Client: How does a small protein hold on to a surface where greasy side chains lie among long, charged ones? That is the problem at this site on bacterial shikimate kinase, and I have a 78-residue minibinder to start from.

Target sequence: MKQSKKRTNEEAETTDPATSSRSGDASRTGRPAYQLARPVFFVGFMVAGKTSTARRLARTCGVASVDLDTFIERREGKTINQIFAEIGEDGFRAMETDVLRDFSQRDPLLISCGGGVVLRPENREILKSSGFVVYLKVTADQAFARVGDVSSRPLFRDLDTARKTIEGRLPMYEEVADVMVDTVGKNIPAVAREVRQALEREGVLWQQK

Starting binder: MVTIIGALKDPKLAEELQKALEELLKDSGAGEITVEASEDGDYVIVKFLGPTKEKKEDPKLTAEDIHKAAKVLVEIAR

Here is the predicted structure of the unmutated complex.
């Protein structure tokens, strides 16, 4: 098992002795005001809790979050399944690349990506060069087990194909990740807290003043 | 349906946020926008609903529309 991409550096203090607690500010009059230094992309399988984690961070840190798949659906007025049916996966992946590039060049947001965003090499280069990538890890077995619970499974009609697809994506998520957060046995608040700590440690999320 | 989620310092600001977004995005592809404060009043959900029932072809929602909305949300949440 590959460890998450770690940065053990001491360029910045993680805490200021004069300001001892951030949790107190959240209960007083609102959320602490944080800023993102660059876009944060959440990647991983759909069962990893990408959108829920990004939303929890947006709520607790006073930053904004958006899901790219729902953006594409709203822009096109069609579900992703309908887009696949009308113009194929290659057509959808072309839309995904354009949207990913557009968001990557704008003011930073927390951005949840579809599970297949890593399939195109161009997308992997955009992710690596433009933003900070959080890979929310599940095991291949967890991803495979959840395939059986989804009634609409157009890409997983054959169990052998589904397993190959899942296993083939894992190294692509690892390739683009700046940090990997294991989600096994953790609820969304715990995962979000780990992500927040990683973003703060890397200087991607910081408190405005 | 696409949403933006962010903190809300004061739940009373949800109406102000909605009015600001409606004005900012009135000629965009954002269509009908709703702002819903959470039950606890500590965050908002901005929803970009489909086009209105206009007979004219509406422009498409863009990443710029999302970023404009996100910027206003974060500024009001301060």
């Amino acid at each position: 098992m590959k460890q998450s991409k770690k940065r053990t550096n001491e360029e910045a203090e993680t805490t200021d002795p004069a300001t001892s607690s951030r949790s107190g500010d959240a209960s007083r009059t609102g959320r602490p005001a944080y800023q993102l230094a660059r876009p944060v992309f959440f990647v991983g399988f759909m069962v990893a809790g990408k959108t829920s984690t990004a939303r929890r961070l947006a709520r607790t840190c006073g930053v904004a979050s958006v899901d790219l798949d729902t953006f594409i659906e709203r822009r096109e007025g069609k579900t992703i399944n309908q887009i696949f049916a009308e113009i194929g996966e290659d057509g959808f992946r072309a839309m995904e690349t354009d949207v990913l590039r557009d968001f990557s060049q704008r003011d930073p947001l927390l951005i949840s990506c579809g599970g297949g965003v890593v399939l195109r090499p161009e997308n992997r280069e955009i992710l690596k060069s433009s933003g900070f990538v959080v890979y929310l890890k599940v095991t291949a077995d967890q991803a495979f087990a959840r395939v059986g619970d989804v009634s609409s499974r157009p890409l997983f009609r054959d169990l052998d194909t589904a397993r190959k697809t899942i296993e083939g994506r894992l190294p692509m998520y690892e390739e683009v990740a700046d940090v990997m957060v294991d989600t096994v046995g953790k609820n969304i608040p715990a995962v979000a807290r780990e992500v927040r700590q990683a973003l703060e440690r890397e200087g991607v999320l910081w408190q405005q003043k | 349906m696409v949403t933006i989620i962010g903190a809300l310092k004061d739940p009373k600001l949800a109406e102000e946020l909605q009015k600001a977004l409606e004005e900012l995005l009135k000629d965009s592809g954002a269509g009908e926008i709703t702002v819903e404060a959470s039950e606890d009043g500590d965050y908002v959900i901005v929803k970009f609903l489909g086009p209105t029932k206009e007979k004219k072809e509406d422009p498409k929602l863009t990443a710029e529309d999302i970023h404009k909305a996100a910027k206003v949300l974060v500024e009001i949440a301060r």

Consultant: Burying nonpolar surface generally helps, but any charge buried with it needs a partner to replace the water it loses. The site offers phenylalanines, valines and a leucine among many arginines, plus a strand with backbone available for hydrogen bonds. Every structure and binding effect I describe is computed; none is measured.

Client: The binder's Val2, in a loop, rests against target Thr70, Phe71 and Arg74. Is valine 2 to leucine expected to keep, gain or lose binding?

Consultant: It is likely to gain binding, and this becomes the running best. Leu2 meets the same three residues. Its extra carbon probably lets it cover the phenyl ring and the arginine's nonpolar stem more fully.

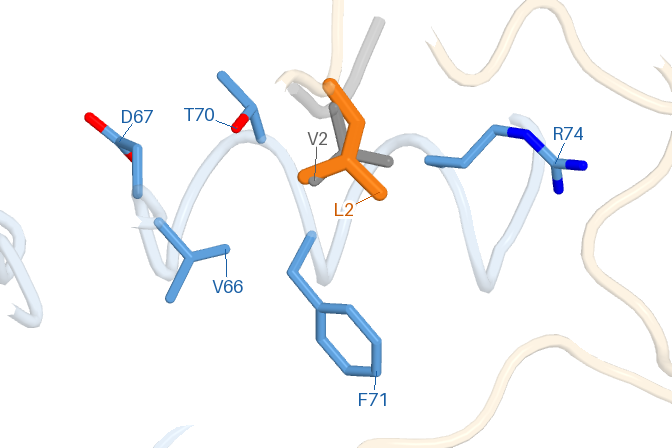
Valine 2 to leucine near target Thr70, Phe71 and Arg74, with the old side chain gray, the new one orange and target residues blue. Only one of the repeated predictions is pictured each time, with dashes for its possible hydrogen bonds; a bond that most other predictions lack is treated as absent in the text.

Client: Ile4, in the binder's first strand, only grazes target Ala64 and Ser65. If we make isoleucine 4 to histidine, do we lose predicted affinity?

Consultant: Yes, it falls sharply. The binder shifts, His4 makes only glancing contacts, and Leu2 loses all three partners, although binder Ala63 gains target Arg106. Isoleucine may help seat the strand in a way that a polar ring cannot.

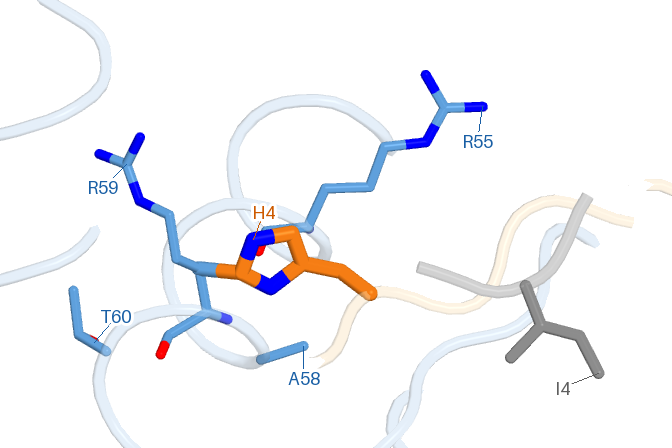
Isoleucine 4 to histidine, with the designs overlaid, near target Arg55, Ala58 and Arg59.

Client: Ala63, in the binder's second helix, sits against target Asp102 and Phe103. Is alanine 63 to aspartate expected to increase affinity?

Consultant: No, a large decrease is expected, and no reliable bound arrangement emerges. The edit would put a negative charge beside another aspartate and a nonpolar ring, so repulsion and the cost of shedding water are plausible causes.

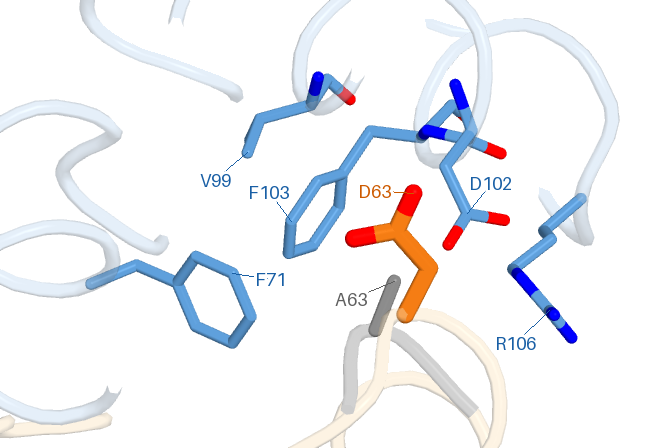
Alanine 63 to aspartate, with the designs overlaid, near target Asp102, Phe103 and Arg106.

Client: The binder's loop residue Gly31 brushes target Arg74. Does glycine 31 to aspartate lose or gain predicted affinity relative to the running best?

Consultant: It loses affinity in the prediction. Asp31 forms no salt bridge with Arg74, and the backbone hydrogen bond from binder Ala30 to that arginine disappears. Glycine probably permits the loop shape that this bond needs.

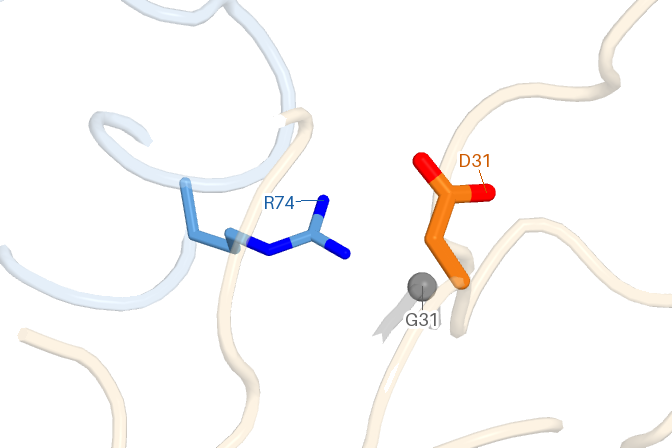
Glycine 31 to aspartate beside target Arg74.

Client: Ile66, in the binder's second helix, nestles against target Val66, Phe71 and Phe103. What is expected for binding with isoleucine 66 to lysine?

Consultant: A heavy loss is likely, and the complex cannot be placed with confidence. All three partners are hydrophobic, so lysine would presumably bury its charge with nothing to compensate it.

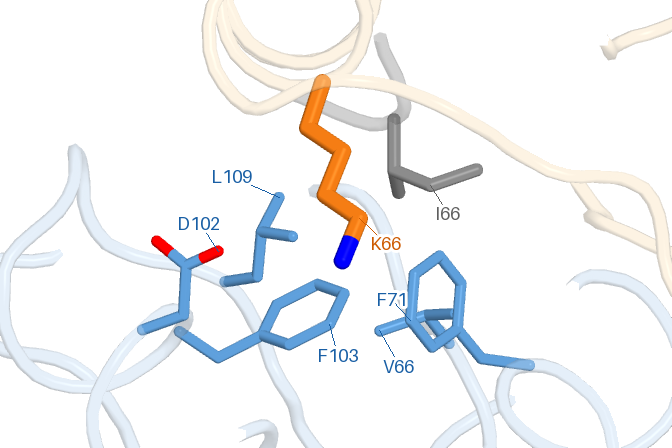
Isoleucine 66 to lysine, with the designs overlaid, near target Val66, Phe71 and Phe103.

Client: Gly6, in the binder's first strand, lightly touches target Ala58, Arg59 and Val63. Does glycine 6 to proline cost us predicted affinity?

Consultant: Yes, a great deal. Pro6 presses on target Gly62, the binder moves, and Leu2 comes away from its partners. There may be little room for a side chain here, and proline also restricts the strand's backbone.

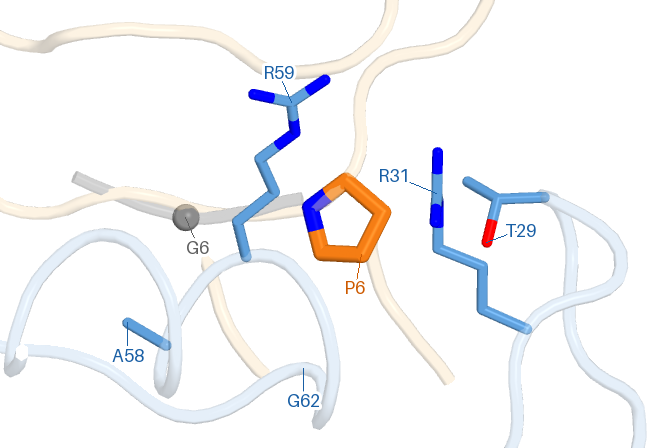
Glycine 6 to proline, with the designs overlaid, near target Ala58, Arg59 and Gly62.

Client: His67, in the binder's second helix, lies against target Phe103, Arg106, Asp107 and Leu109, and hydrogen bonds to the Asp107 backbone. Should histidine 67 to arginine raise computed affinity?

Consultant: No, a steep drop is expected. The binder repositions and Arg67 ends up on target Leu155. Binder Leu61 loses target Arg74, and binder Glu64 loses target Arg106. The compact ring seems to combine packing and hydrogen bonding in a way that a long, charged chain cannot.

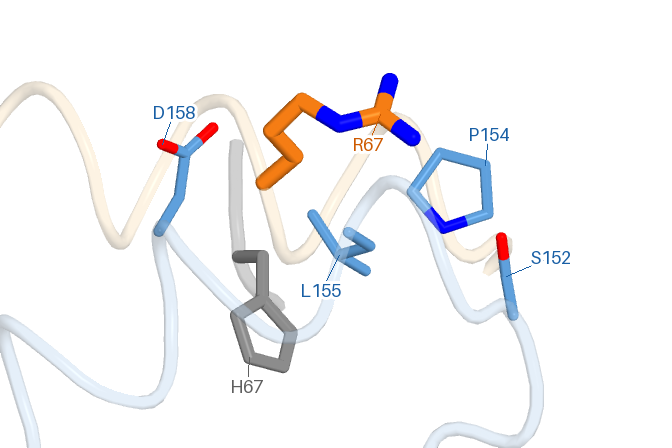
Histidine 67 to arginine, with the designs overlaid, near target Pro154, Leu155 and Asp158.

Client: Leu73, on the same binder helix, just reaches target Ala64. Which way does leucine 73 to phenylalanine move predicted affinity?

Consultant: Far down. Phe73 finds no lasting target contact, and binder Val74 loses target Val63, though binder Ile4 now rests on target Ala64. The larger ring may disturb how the helix sits within the binder.

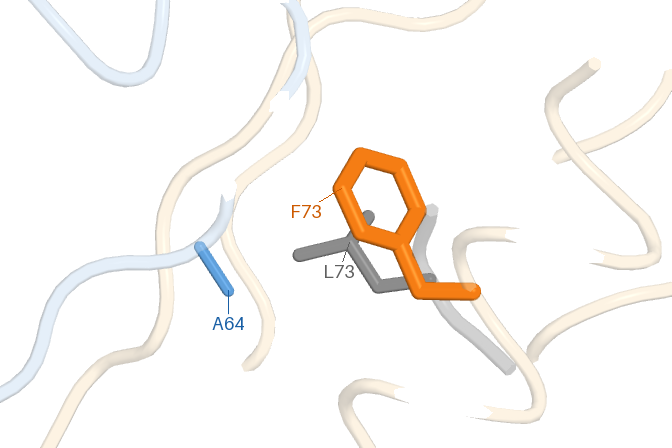
Leucine 73 to phenylalanine beside target Ala64.

Client: The binder's Val74, next along the helix, leans on target Val63. Would valine 74 to tyrosine be expected to keep, gain or lose binding?

Consultant: It is likely to keep about the same binding, so the running best retains valine. Tyr74 gives up Val63 and only skims target Gly62, which suggests that this edge of the interface is forgiving.

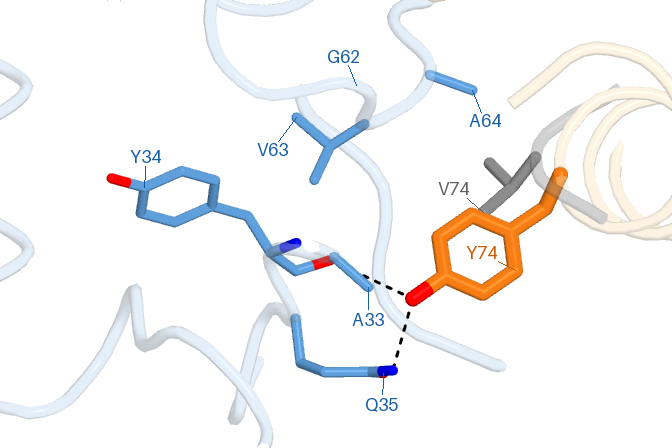
Valine 74 to tyrosine near target Gly62, Val63 and Ala64.

Client: The binder's loop residue Leu61 lies on target Phe71, Arg74 and Arg75. With leucine 61 to tyrosine, does modelled affinity fall?

Consultant: Yes, it is modelled to fall a long way, with no trustworthy placement of the binder. Tyrosine often pairs well with arginine, but its rigid ring and hydroxyl may not fit the space that leucine fills.

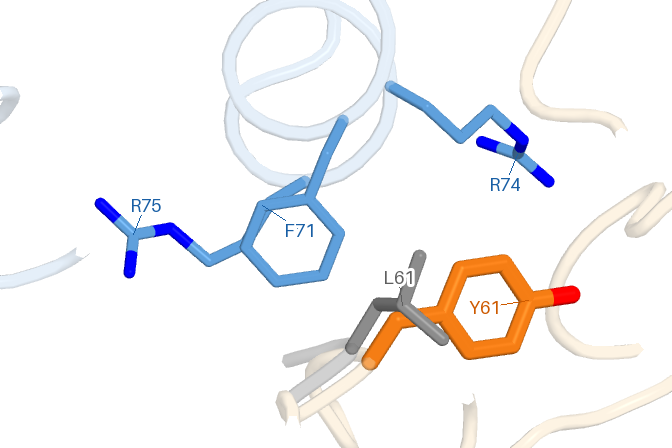
Leucine 61 to tyrosine near target Phe71, Arg74 and Arg75.

Client: Thr62, just before the binder's second helix, has slight contact with target Phe71. Is an increase in affinity expected from threonine 62 to isoleucine?

Consultant: No, a large decrease is expected, and the binding arrangement becomes uncertain. So faint a contact does not explain that. Threonine often caps the start of a helix with its hydroxyl, and isoleucine would remove such support.

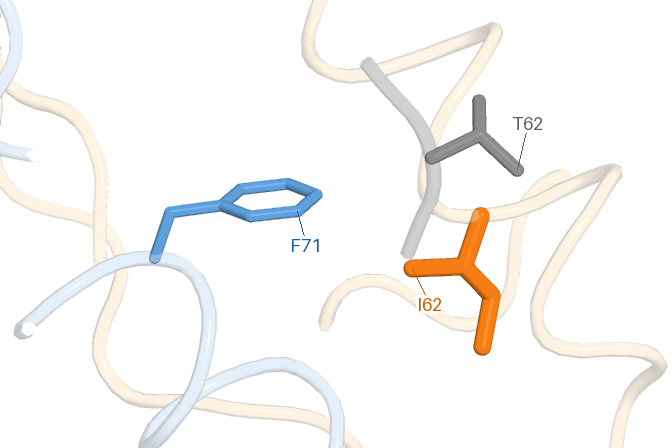
Threonine 62 to isoleucine, with the designs overlaid, beside target Phe71.

Client: Back to the binder's Gly6, which skims target Ala58, Arg59 and Val63. How does glycine 6 to glutamate compare with the running best in predicted affinity?

Consultant: It loses heavily, and no dependable complex is predicted despite the nearby arginine. Proline and glutamate differ greatly, yet both fare badly, which points to a shortage of room or a need for glycine's flexibility.

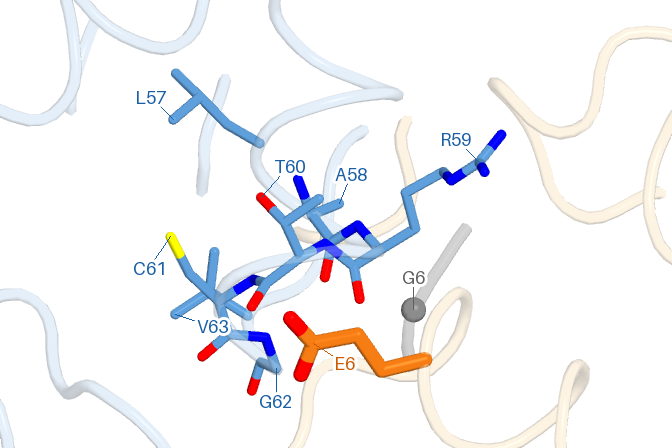
Glycine 6 to glutamate, with the designs overlaid, near target Ala58, Arg59 and Val63.

Client: Tyr43, in the binder's third strand, lies against target Arg59. What should we expect for binding from tyrosine 43 to tryptophan?

Consultant: Binding is likely to stay much the same, and we keep tyrosine. Trp43 also rests on Arg59. Either aromatic face can apparently serve the arginine, with no evident benefit from the larger one.

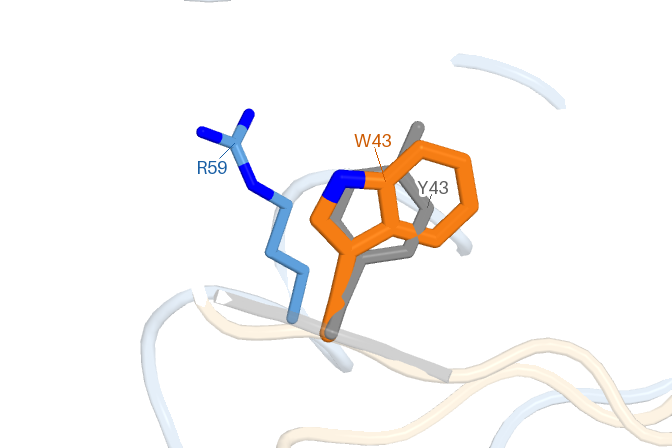
Tyrosine 43 to tryptophan beside target Arg59.

Client: Ile5, in the binder's first strand, contacts target Arg55 and Ala58, and makes a backbone hydrogen bond with the backbone of target Ser65. If we make isoleucine 5 to valine, do we lose predicted affinity?

Consultant: No, we gain it in the prediction, and Val5 joins Leu2 in the running best. It keeps Arg55 and the Ser65 bond but no longer bears on Ala58. Valine retains the branching that suits strands, and its smaller size may let the backbones settle together more easily.

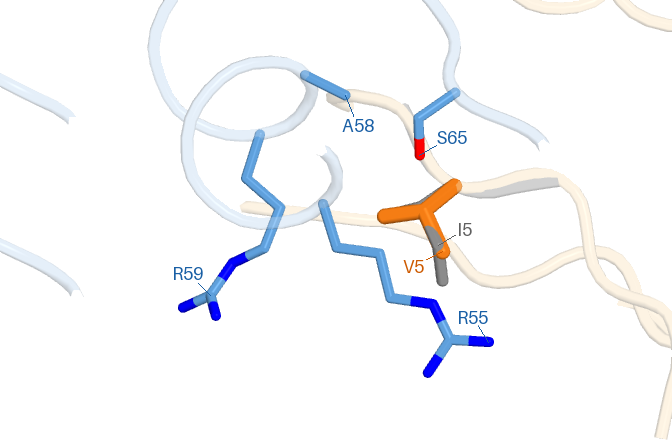
Isoleucine 5 to valine near target Arg55, Ala58 and Ser65.

Client: Ala70, in the binder's second helix, sits at the fringe of target Ala64 and Leu109. Is alanine 70 to methionine expected to strengthen binding?

Consultant: No, much weaker binding is expected. Met70 does pack against both residues, and other contacts appear, including a salt bridge from binder Lys71 to target Asp107. But binder Val5 and Arg78 lose their hydrogen bonds to the backbones of target Ser65 and Tyr34. The added bulk may wedge the strands apart.

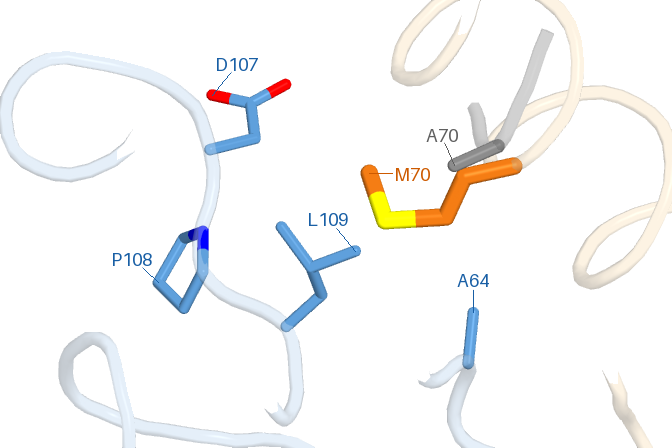
Alanine 70 to methionine near target Ala64, Asp107 and Leu109.

Client: Returning to the binder's Ile4, lightly touching target Ala64 and Ser65, does isoleucine 4 to valine lose or gain predicted affinity?

Consultant: It is predicted to lose affinity. Val4 makes the same faint contacts. Binder Arg78 trades its bond to target Tyr34 for one to Gln208, while binder Asp42 and Ala63 gain target Arg31 and Arg106. These changes offer no clear explanation. Since histidine also loses, isoleucine's particular shape may support the strand.

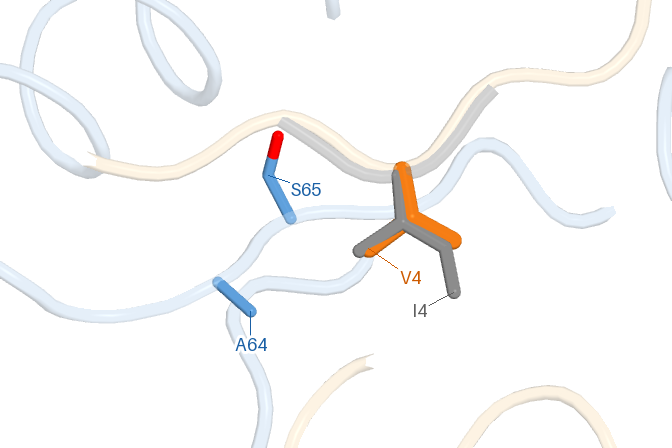
Isoleucine 4 to valine near target Ala64 and Ser65.

Client: The binder's loop residue Lys9 lies against target Arg31. Is lysine 9 to arginine expected to keep, gain or lose binding?

Consultant: It is likely to gain binding, and Arg9 enters the running best. It only brushes target Arg28 and Arg31. Elsewhere, binder Asp42 gains a backbone hydrogen bond to Arg31, and binder Arg78 packs against target Gly62 and bonds to its backbone. The benefit may be indirect, since Arg9 itself touches so little.

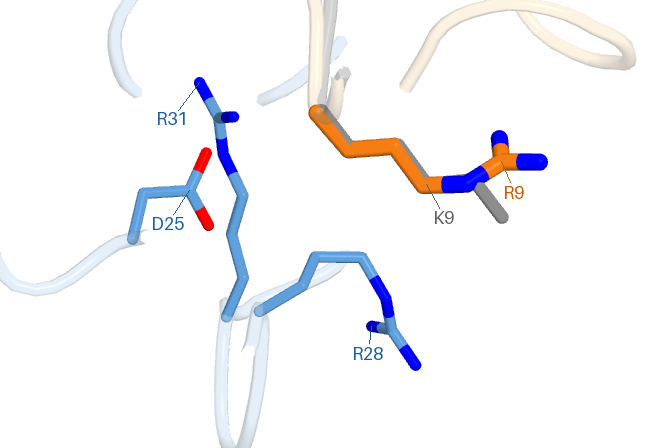
Lysine 9 to arginine, with the designs overlaid, near target Asp25, Arg28 and Arg31.

Client: Which design comes out best overall?

Consultant: The one carrying valine 2 to leucine, isoleucine 5 to valine and lysine 9 to arginine. It is predicted to bind far better than the start, with a confidently modelled interface.

Final binder: MLTIVGALRDPKLAEELQKALEELLKDSGAGEITVEASEDGDYVIVKFLGPTKEKKEDPKLTAEDIHKAAKVLVEIAR

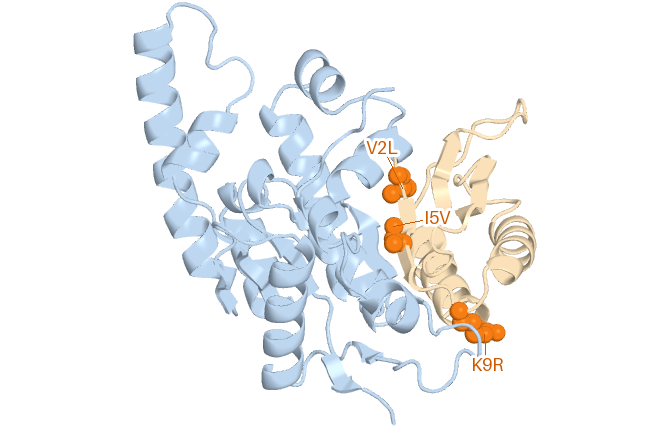
The whole final complex, with the target pale blue, the binder pale orange and side chains that differ from the start as orange spheres.

Client: So what does this target want from a binder?

Consultant: The predictions favor aliphatic side chains around target Phe71, supplied by binder Leu2, Leu61 and Ile66. Against target Phe103 they favor a small, uncharged Ala63 and a His67 that also bonds to the target's Asp107 backbone. The binder's first strand does best with Ile4, Val5 and Gly6, pairing with target Ser65.

Around that center, the favored design meets target Arg59 with an aromatic ring at binder position 43 and salt bridges from Asp40 and Asp42. It holds target Arg74 through the backbone of binder Gly29 and Ala30, pairs binder Lys60 with target Glu76, and prefers arginine at position 9.

The predictions argue against new charges at binder positions 63, 66 and 67, extra bulk at 61, 70 and 73, and replacing Gly6, Gly31 or Thr62, though few alternatives are sampled. Above all, avoid adding side-chain contact at the expense of the backbone hydrogen bonds.